Q: How does an antibody grip a helical surface where charged and polar side chains sit right beside small hydrophobic ones? That is the problem at this site on arsenate reductase from Tetrasphaera.

The target sequence is: MSETTILHNPRCSTSRAALEKADALGSDVAIRDYLKEPLTEQELRHLVAILQDPVEDLVRRDPHFLELGLDVEHVDDAESVIATLLAHPKLLQRPILIRDGVAIIGRPKERVAAFLKGDVHAE

The starting antibody Fv is: VH: QVQLVQSGAEVKKPGASVKVSCKGSGYTFTDYFMHWVRQAPGQRLEWIGEISPRNLVIYYNQKFKGRVTLTVDISASTAYMELSSLRSEDTAVYYCARAVPKGDMPRDMGVWGQGTLVTVSS VL: DVVMTQSPLSLPVTPGEPASISCRSSQSLKEIFGKKLFNWYLQKPGQSPQLLIYGISNRASGVPDRFSGSGSGTDFTLKISRVEAEDVGVYYCMQGFHDEPTFGQGTKVEIK

Predicted structure:
């Protein structure tokens, strides 16, 4: 069984749910606490390149985003997303699941189970 | 049964362009990066670039940026590499290559096409 | 750019004996999600390259266990414990963790 990397925030319930589902399915996982060990530029470029979802969805548009004064129109392509997440790791959407050169955002929670069972295609 | 089948050899004059095709079969085309690598006679392998068919993210080797264009036709499971402003130094065998199915990194090139000889001569 | 330097460039071998190929990178390799991007490829005469080793030491599918890879820092080694006639060809190391993958010069392995 291929190992799945989960980019995880322990304070996020959806991120915790992904780990619980992986444990329930007996999936082989590697956990990355991306706030304690932020993604490098090379890791962000890799993530953007293999992501199944639109690249702009990697950036959370929450109160922290607004406090930073960021402009949605300027965080909508690969380079701007990478730059934003490199500077502001807290804005990374989570959980992220990576296996076999494919990445998804684990939202809604049902995507996580499908991905862990080997389905790399999302609707 | 995974295969990458490339278009046939080409002879071009300096200044022309060439477009090489690479048709994938036996796998889900959008699940894997496609790479392009060339080998000039007697020279080492040289990476040209990569494209993700799923989200069309592309990386080019800086040496070729501005002269190379990578595209895909998902409905045909085919990748293309176009190299413009050809010079005699571009004479090489051009390979497409796909990442391995179980690798964590899309640059683990486990499946290779048969190669396409491009000859640039006056 | 990360420069990969192989040694030797030509390696005549006797079947049944061990062989060793070295590759040195001009920089330490970075990790991507805990993985190092260092591979060995074999190009047999008249064929396309084939992946032998990925992630420094992992054999690709179908690669015999007489092939092993090792290394750390800037120094990497491919070993063949007992060379067979089918092992002839050019061996390339590759790093893939910087923006542009780069290959070594190649080591031509041929039967004495």
């Amino acid at each position: 069984m291929s190992e799945t990397t989960i980019l995880h925030n322990p304070r996020c319930s959806t991120s915790r749910a992904a780990l619980e589902k992986a444990d329930a399915l007996g999936s082989d996982v590697a956990i990355r606490d991306y706030l304690k060990e932020p993604l490098t530029e090379q890791e962000l470029r890799h993530l953007v390149a293999i992501l199944q979802d639109p690249v702009e969805d990697l950036v959370r548009r929450d109160p922290h985003f607004l406090e930073l004064g960021l402009d949605v129109e300027h965080v909508d392509d690969a380079e701007s997303v990478i730059a934003t997440l490199l500077a502001h790791p807290k804005l990374l959407q989570r959980p992220i699941l990576i296996r076999d050169g494919v990445a998804i955002i684990g939202r809604p929670k049902e995507r996580v189970a499908a991905f862990l069972k080997g389905d790399v295609h999302a609707e | 049964q995974v295969q990458l089948v490339q278009s046939g050899a080409e002879v071009k004059k300096p200044g022309a362009s060439v477009k090489v095709s690479c048709k994938g079969s036996g796998y889900t085309f959008t699940d894997y990066f496609m790479h392009w690598v060339r080998q000039a006679p007697g020279q080492r392998l040289e990476w040209i670039g990569e494209i993700s068919p799923r989200n069309l993210v592309i990386y080019y080797n800086q040496k070729f940026k501005g002269r190379v264009t990578l595209t895909v036709d998902i409905s045909a499971s085919t990748a293309y590499m176009e190299l413009s402003s050809l010079r005699s130094e571009d004479t090489a065998v051009y390979y497409c290559a796909r990442a391995v199915p179980k690798g964590d990194m899309p640059r683990d090139m486990g499946v290779w096409g048969q190669g396409t000889l491009v000859t640039v001569s006056s | 750019d990360v420069v990969m330097t192989q040694s030797p460039l030509s390696l005549p071998v006797t079947p049944g004996e061990p062989a060793s190929i070295s590759c040195r990178s001009s920089q330490s390799l970075k990790e991507i999600f805990g993985k190092k991007l260092f591979n060995w490829y074999l190009q047999k005469p008249g064929q396309s390259p084939q992946l032998l080793i990925y992630g420094i030491s992992n054999r690709a599918s179908g690669v015999p266990d007489r092939f092993s890879g090792s290394g750390s820092g800037t120094d990497f080694t491919l070993k063949i414990s007992r060379v067979e006639a089918e092992d002839v060809g050019v061996y390339y190391c590759m790093q893939g963790f910087h923006d542009e993958p780069t290959f070594g010069q190649g080591t031509k392995v041929e039967i004495k």

A: It has to cover the nonpolar patches without leaving buried polar groups unpaired. H: and L: mark the binder's heavy and light chains, target residues have no prefix, and numbering is sequential along each chain. At the start, L:I32 and L:F33 lie against the helix around E43 and H46, CDR-H3 also meets H46, and CDR-H2 reaches from R45 to Q52. All structures and outcomes here are model predictions, and experiments could show something different.

Q: The starting design is the first reference. Is the candidate with H:R54->T and H:N55->R a stronger binder?

A: No, it is predicted to be far weaker. In the reference's CDR-H2, H:R54 rests against Q52 and H:N55 hydrogen-bonds to the backbone of V48 and L51. The candidate has no reliable pose. Arginine may be too long to replace those close-range bonds, but either mutation could be responsible.

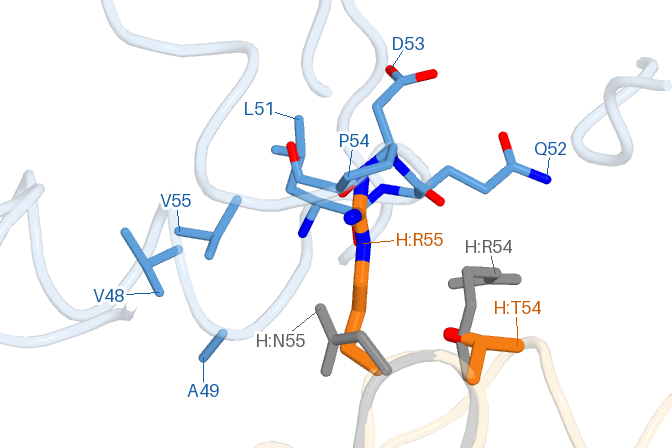
H:R54->T and H:N55->R are overlaid on the reference pose near V48, L51 and Q52, with old side chains gray, new ones orange and target residues blue. Only one of the repeated predictions is pictured each time, with dashes for its possible hydrogen bonds; the description keeps to bonds found in a majority of the models.

Q: True or false: H:M105->L with L:F33->Y would outperform the reference.

A: False, it is expected to underperform badly, with no dependable placement. H:M105 in CDR-H3 normally touches H46, while L:F33 in CDR-L1 nestles among L7, L39, E43, H46 and I98. Burying a tyrosine hydroxyl in that largely hydrophobic pocket could be costly, though the pair leaves the cause open.

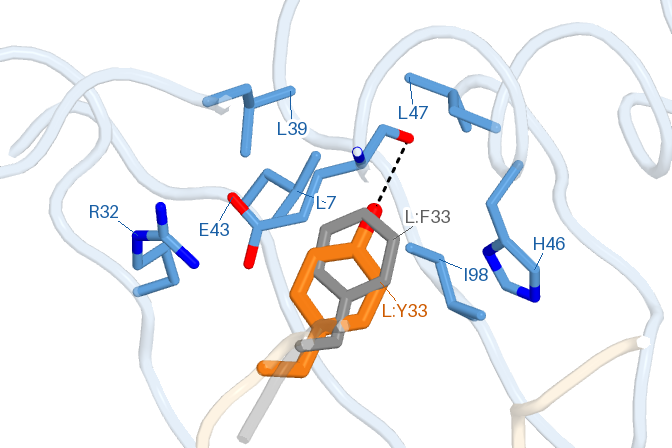
L:F33->Y is shown among L7, L39, E43, H46 and I98.

Q: Should I prioritize L:I32->K when choosing which binders to make?

A: No, deprioritize it; predicted binding falls steeply. L:I32 lies against Q42, E43 and H46, and with lysine the pose becomes uncertain. Although E43 offers an opposite charge, this spot seems to suit a compact, branched hydrocarbon better than a long, charged chain.

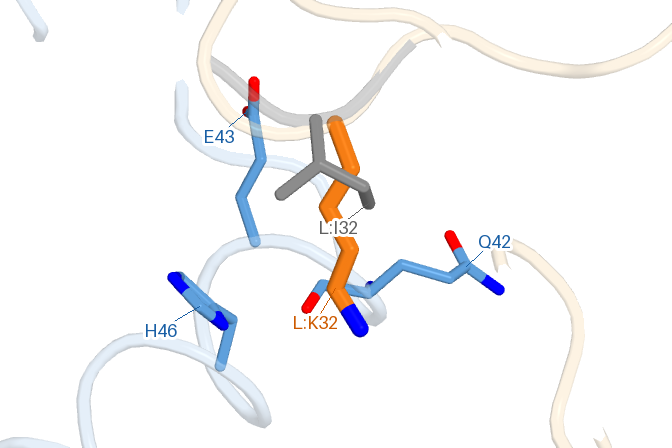
L:I32->K is overlaid on the reference pose beside Q42, E43 and H46.

Q: Does the antibody bind better with H:M105->Q and L:K30->Q?

A: No, modelled binding is about the same. H:Q105 still lies against H46 and adds a hydrogen bond to it, while L:Q30 in CDR-L1 gives up a marginal contact with Q42. The new bond may only repay the cost of taking the amide out of water. Neither mutation is kept.

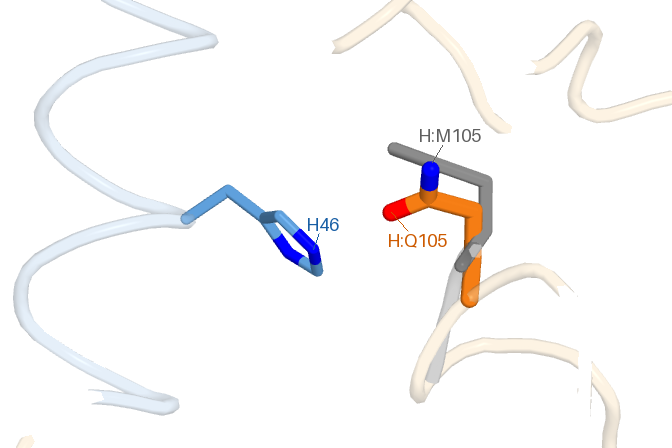
H:M105->Q is shown beside H46.

Q: Is the variant with H:S52->T and L:F33->I a stronger binder?

A: No, it is computed to be much weaker, and its pose is unresolved. H:S52 in CDR-H2 only grazes A49, whereas L:F33 fills the pocket by L7 and I98. Isoleucine preserves hydrophobicity but lacks the ring's reach and flat face, a plausible cause that this pair cannot isolate.

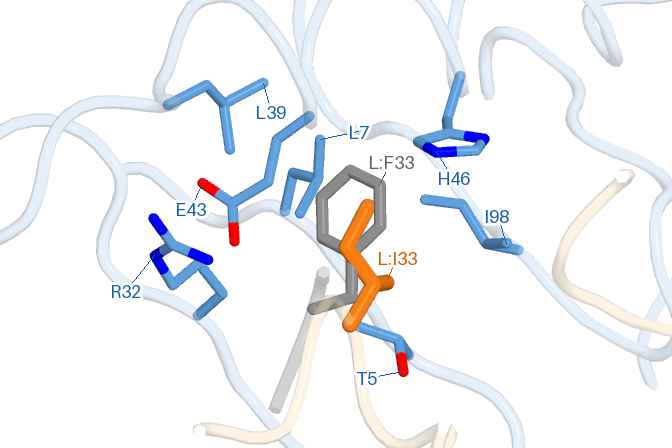
L:F33->I is shown with L7, L39, E43, H46 and I98.

Q: True or false: H:T30->H with L:I32->K would beat the reference.

A: False, it is predicted to fall far short, with no trustworthy pose. H:T30 in CDR-H1 has no stable target contact to lose. The lysine alone is already very damaging, so disrupted packing against Q42, E43 and H46 could account for this result.

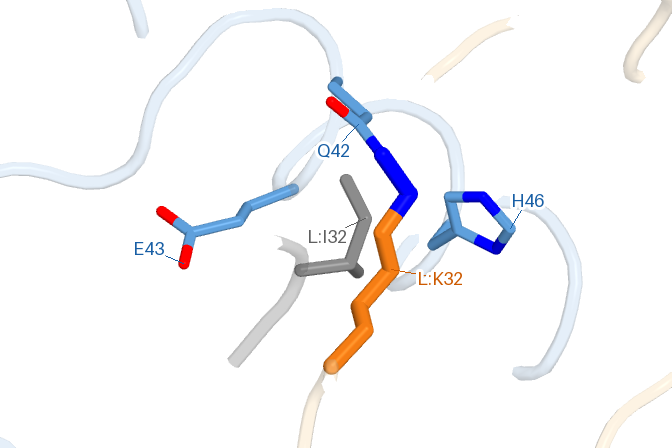
L:I32->K is shown beside Q42, E43 and H46.

Q: Should I prioritize H:Y59->E with H:G103->L?

A: There is no particular reason to; predicted binding is essentially unchanged. H:Y59 leans on R45, and glutamate replaces that packing with a salt bridge, while the H:I58 backbone gains a hydrogen bond to R45. In CDR-H3, H:L103 skims D100 and G101 just as glycine does. The polar gains may simply balance the lost aromatic packing.

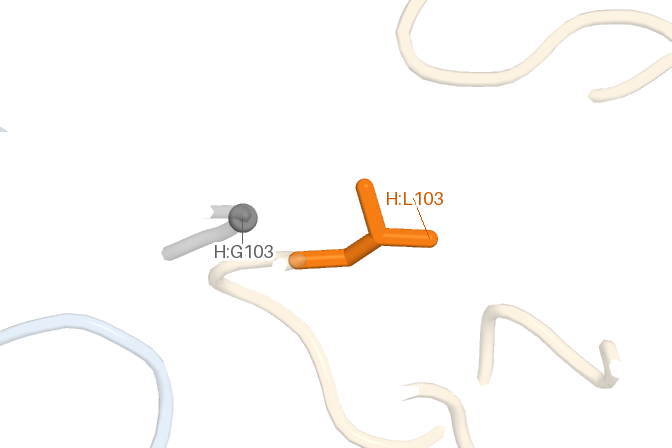
H:G103->L is shown with no target residue close enough to draw.

Q: Does binding improve with H:P101->R and H:K102->P?

A: No, it is predicted to worsen. Both original CDR-H3 residues only brush D100, and the candidate cannot be placed reliably, so contacts explain little. Moving a proline changes where the backbone is constrained, which might reshape the loop.

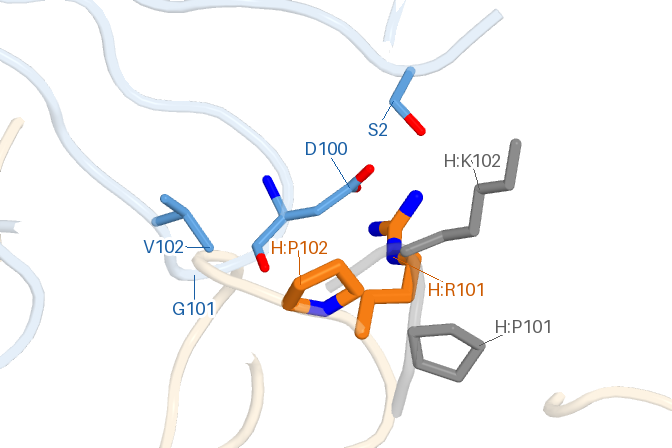
H:P101->R and H:K102->P are overlaid on the reference pose near D100, G101 and V102.

Q: Is the candidate with L:I32->V and L:G34->E a stronger binder?

A: No, it is modelled as weaker. Valine, one carbon smaller, keeps the packing against E43 but loses Q42 and H46. L:E34 lightly meets T5 and A30, where glycine has no lasting contact. Reduced coverage of the helix is a likely cause, although replacing a flexible glycine could also matter.

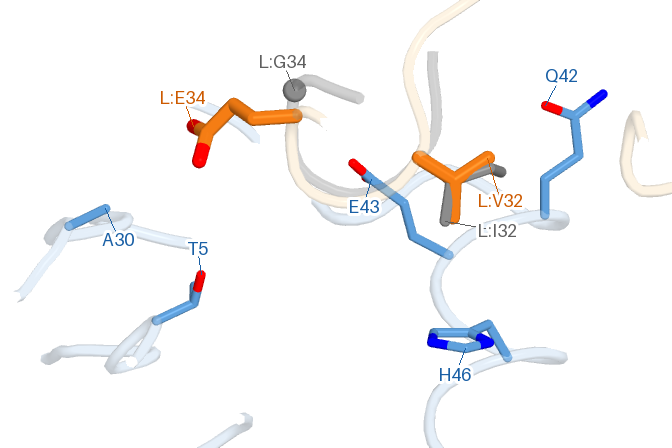
L:I32->V and L:G34->E are shown with T5, A30, Q42, E43 and H46.

Q: True or false: H:N55->M with L:F33->V would outperform the reference.

A: False, its expected binding is far poorer, and no convincing pose emerges. Methionine cannot reproduce the asparagine's hydrogen bonds to the V48 and L51 backbone, and valine is probably too small for the phenylalanine's pocket. Either loss might be enough.

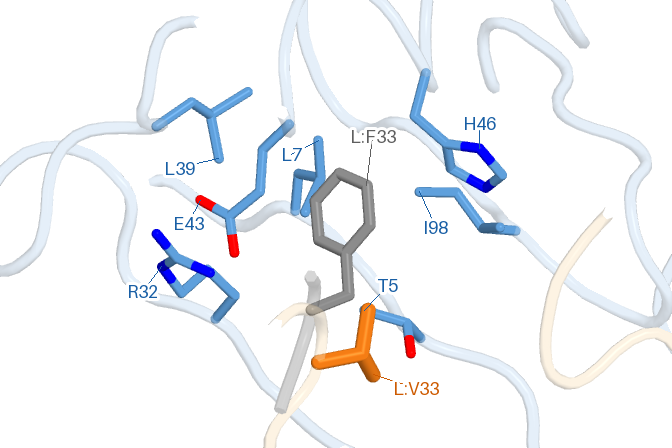
L:F33->V is overlaid on the reference pose among L7, L39, H46 and I98.

Q: Should I put H:V57->Y high on my list?

A: Yes, prioritize it; predicted binding rises greatly. Valine at this CDR-H2 position hardly reaches V48, but tyrosine lies across R45, V48 and A49. Its broad ring appears to turn a gap beside the helix into useful packing. This candidate becomes the reference.

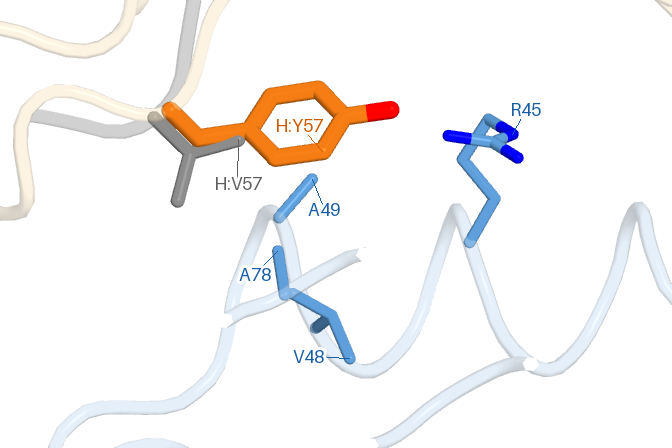
H:V57->Y is shown against R45, V48 and A49.

Q: Does that reference bind better with L:E31->R and L:I32->L?

A: No, it is predicted to bind far worse. L:R31 grazes E43 as the glutamate does, and leucine meets the same Q42, E43 and H46 as isoleucine. Elsewhere, H:Y32 loses contact with E123. These changes do not readily explain so large a drop; altered branching or the charge reversal might contribute.

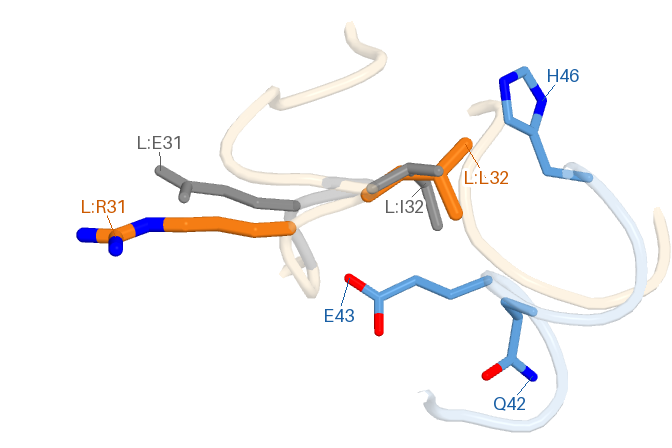
L:E31->R and L:I32->L are shown near Q42, E43 and H46.

Q: Is the variant with H:S52->N and H:P106->R a stronger binder?

A: Yes, it is computed to be stronger. H:N52 turns a faint touch on A49 into a hydrogen bond to its backbone. In CDR-H3, proline's packing against H46 and I50 gives way to arginine's against H46 and A49, with a hydrogen bond to H46.

The pose also shifts: H:M105 gains contact with D100 and G101, and L:F97 with Q42, while H:Y32 leaves E123 and H:N55 loses its bond to V48. The new hydrogen bonds may help, but neither mutation can take sole credit. Both join the reference.

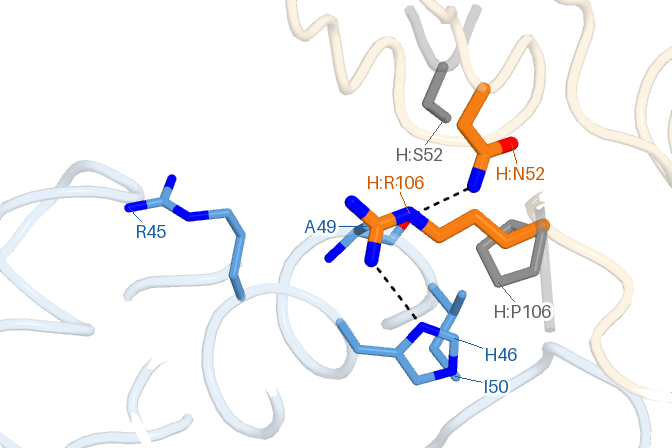
H:S52->N and H:P106->R are shown with R45, H46, A49 and I50.

Q: True or false: H:R106->T would outperform this reference.

A: False, the two are predicted to tie. Threonine gives up the arginine's hydrogen bond and packing, only skirting H46, I50 and G101. Meanwhile L:K30 replaces L:F97 against Q42, H:M105 leaves G101, and L:D99 is no longer near the like-charged E41. Either these shifts compensate or the arginine's contacts add little. H:R106 stays.

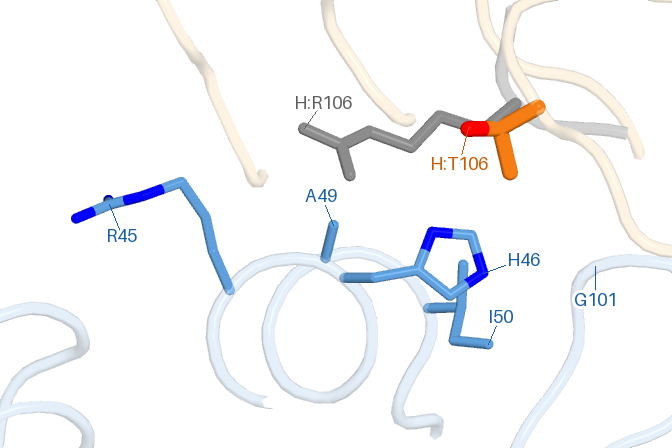
H:R106->T is shown near H46, A49, I50 and G101.

Q: Should I prioritize H:R54->N?

A: Not especially; expected binding stays about level. Packing against Q52 becomes a hydrogen bond to it, and H:M105 trades D100 and G101 for H46. A long, positive side chain therefore seems unnecessary here. The reference is unchanged.

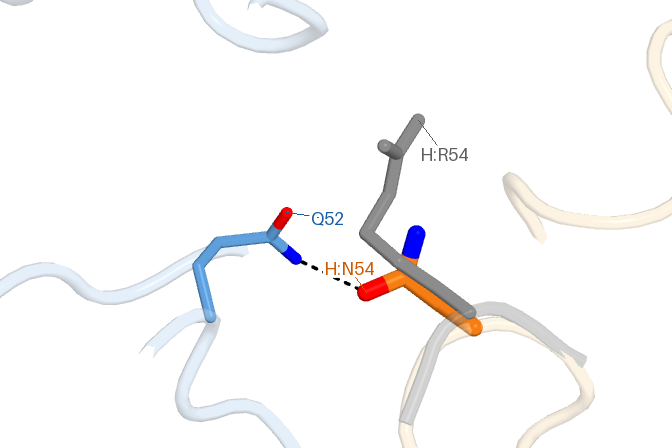
H:R54->N is shown beside Q52.

Q: Does the antibody bind better with H:P101->Q?

A: No, modelled binding is worse. Proline has only glancing contacts with D100 and E123, and glutamine holds none. H:M105 also loses D100 and G101, but that happens in the preceding tie too. Proline's value may lie in shaping CDR-H3, which would also fit the decline when H:P101->R is present.

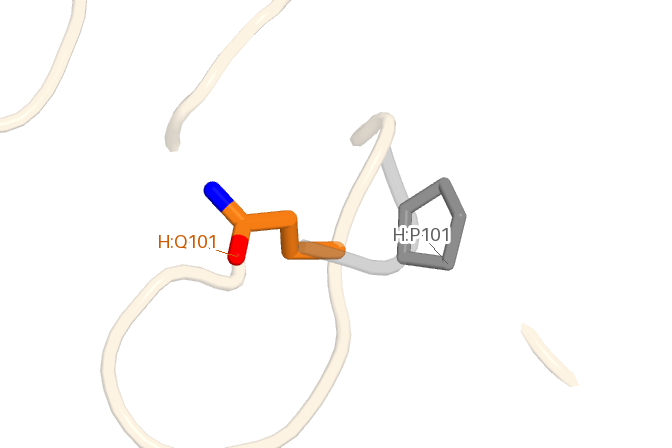
H:P101->Q is shown with the reference overlaid on the new pose and no target residue close enough to draw.

Q: Is the candidate with H:K102->P and L:E100->P a stronger binder?

A: Yes, it is predicted to be stronger, and it becomes the reference. Neither position holds a target contact before or after, so the effect looks indirect. H:M105 loses D100 and G101, and L:D99 is no longer close to E41. The prolines might stiffen CDR-H3 and CDR-L3 or ease that repulsion, though the same relief accompanies the H:R106->T tie. Unlike the earlier candidate carrying H:K102->P, this one retains H:P101.

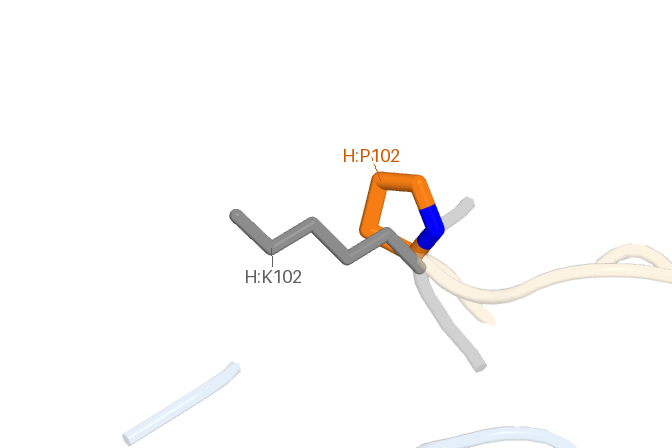
H:K102->P is shown with no target residue near enough to draw.

Q: Which design ranks highest overall?

A: This last one, which is predicted to bind far better than the start. It carries H:S52->N, H:V57->Y, H:K102->P, H:P106->R and L:E100->P, and its interface is modelled with confidence.

Its sequence is: VH: QVQLVQSGAEVKKPGASVKVSCKGSGYTFTDYFMHWVRQAPGQRLEWIGEINPRNLYIYYNQKFKGRVTLTVDISASTAYMELSSLRSEDTAVYYCARAVPPGDMRRDMGVWGQGTLVTVSS VL: DVVMTQSPLSLPVTPGEPASISCRSSQSLKEIFGKKLFNWYLQKPGQSPQLLIYGISNRASGVPDRFSGSGSGTDFTLKISRVEAEDVGVYYCMQGFHDPPTFGQGTKVEIK

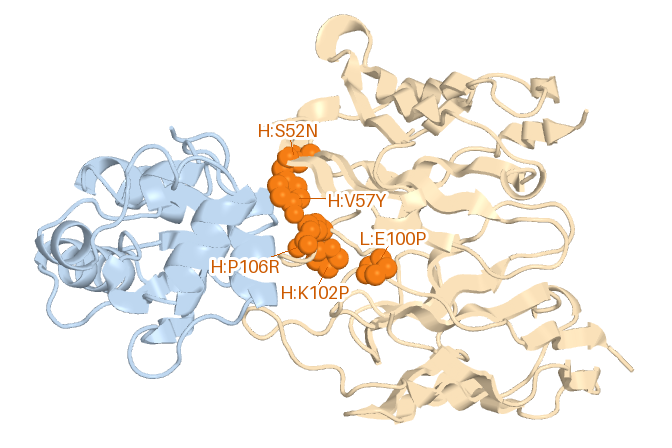
The final complex is shown with the target pale blue, the binder pale orange and the side chains that differ from the start as orange spheres.

Q: What does this target want from a binder?

A: The predictions favor closely fitted packing along the helix from Q42 to I50. On the light chain, that means phenylalanine at L:33, in the pocket by L7, L39 and I98 with its backbone bonded to E43, and isoleucine at L:32. On the heavy chain, tyrosine at H:57 over V48 and A49 gives the clearest single gain. Short amides at H:52 and H:55 bond to the target backbone around A49 and L51, while H:F33 covers A49 and I50. L:F97 meets Q42, and L:D99 forms a salt bridge with R45. Proline is favored at H:101, as is the proline pair at H:102 and L:100, perhaps for loop shape.

There is more freedom at H:54, H:59, H:105 and H:106, where candidates that gain or lose a polar contact can tie. The predictions argue against lysine at L:32 and against replacing H:P101. Every other candidate that alters L:I32, L:F33 or H:N55 also fares worse, though always alongside a second mutation, so even conservative substitutions there are best avoided.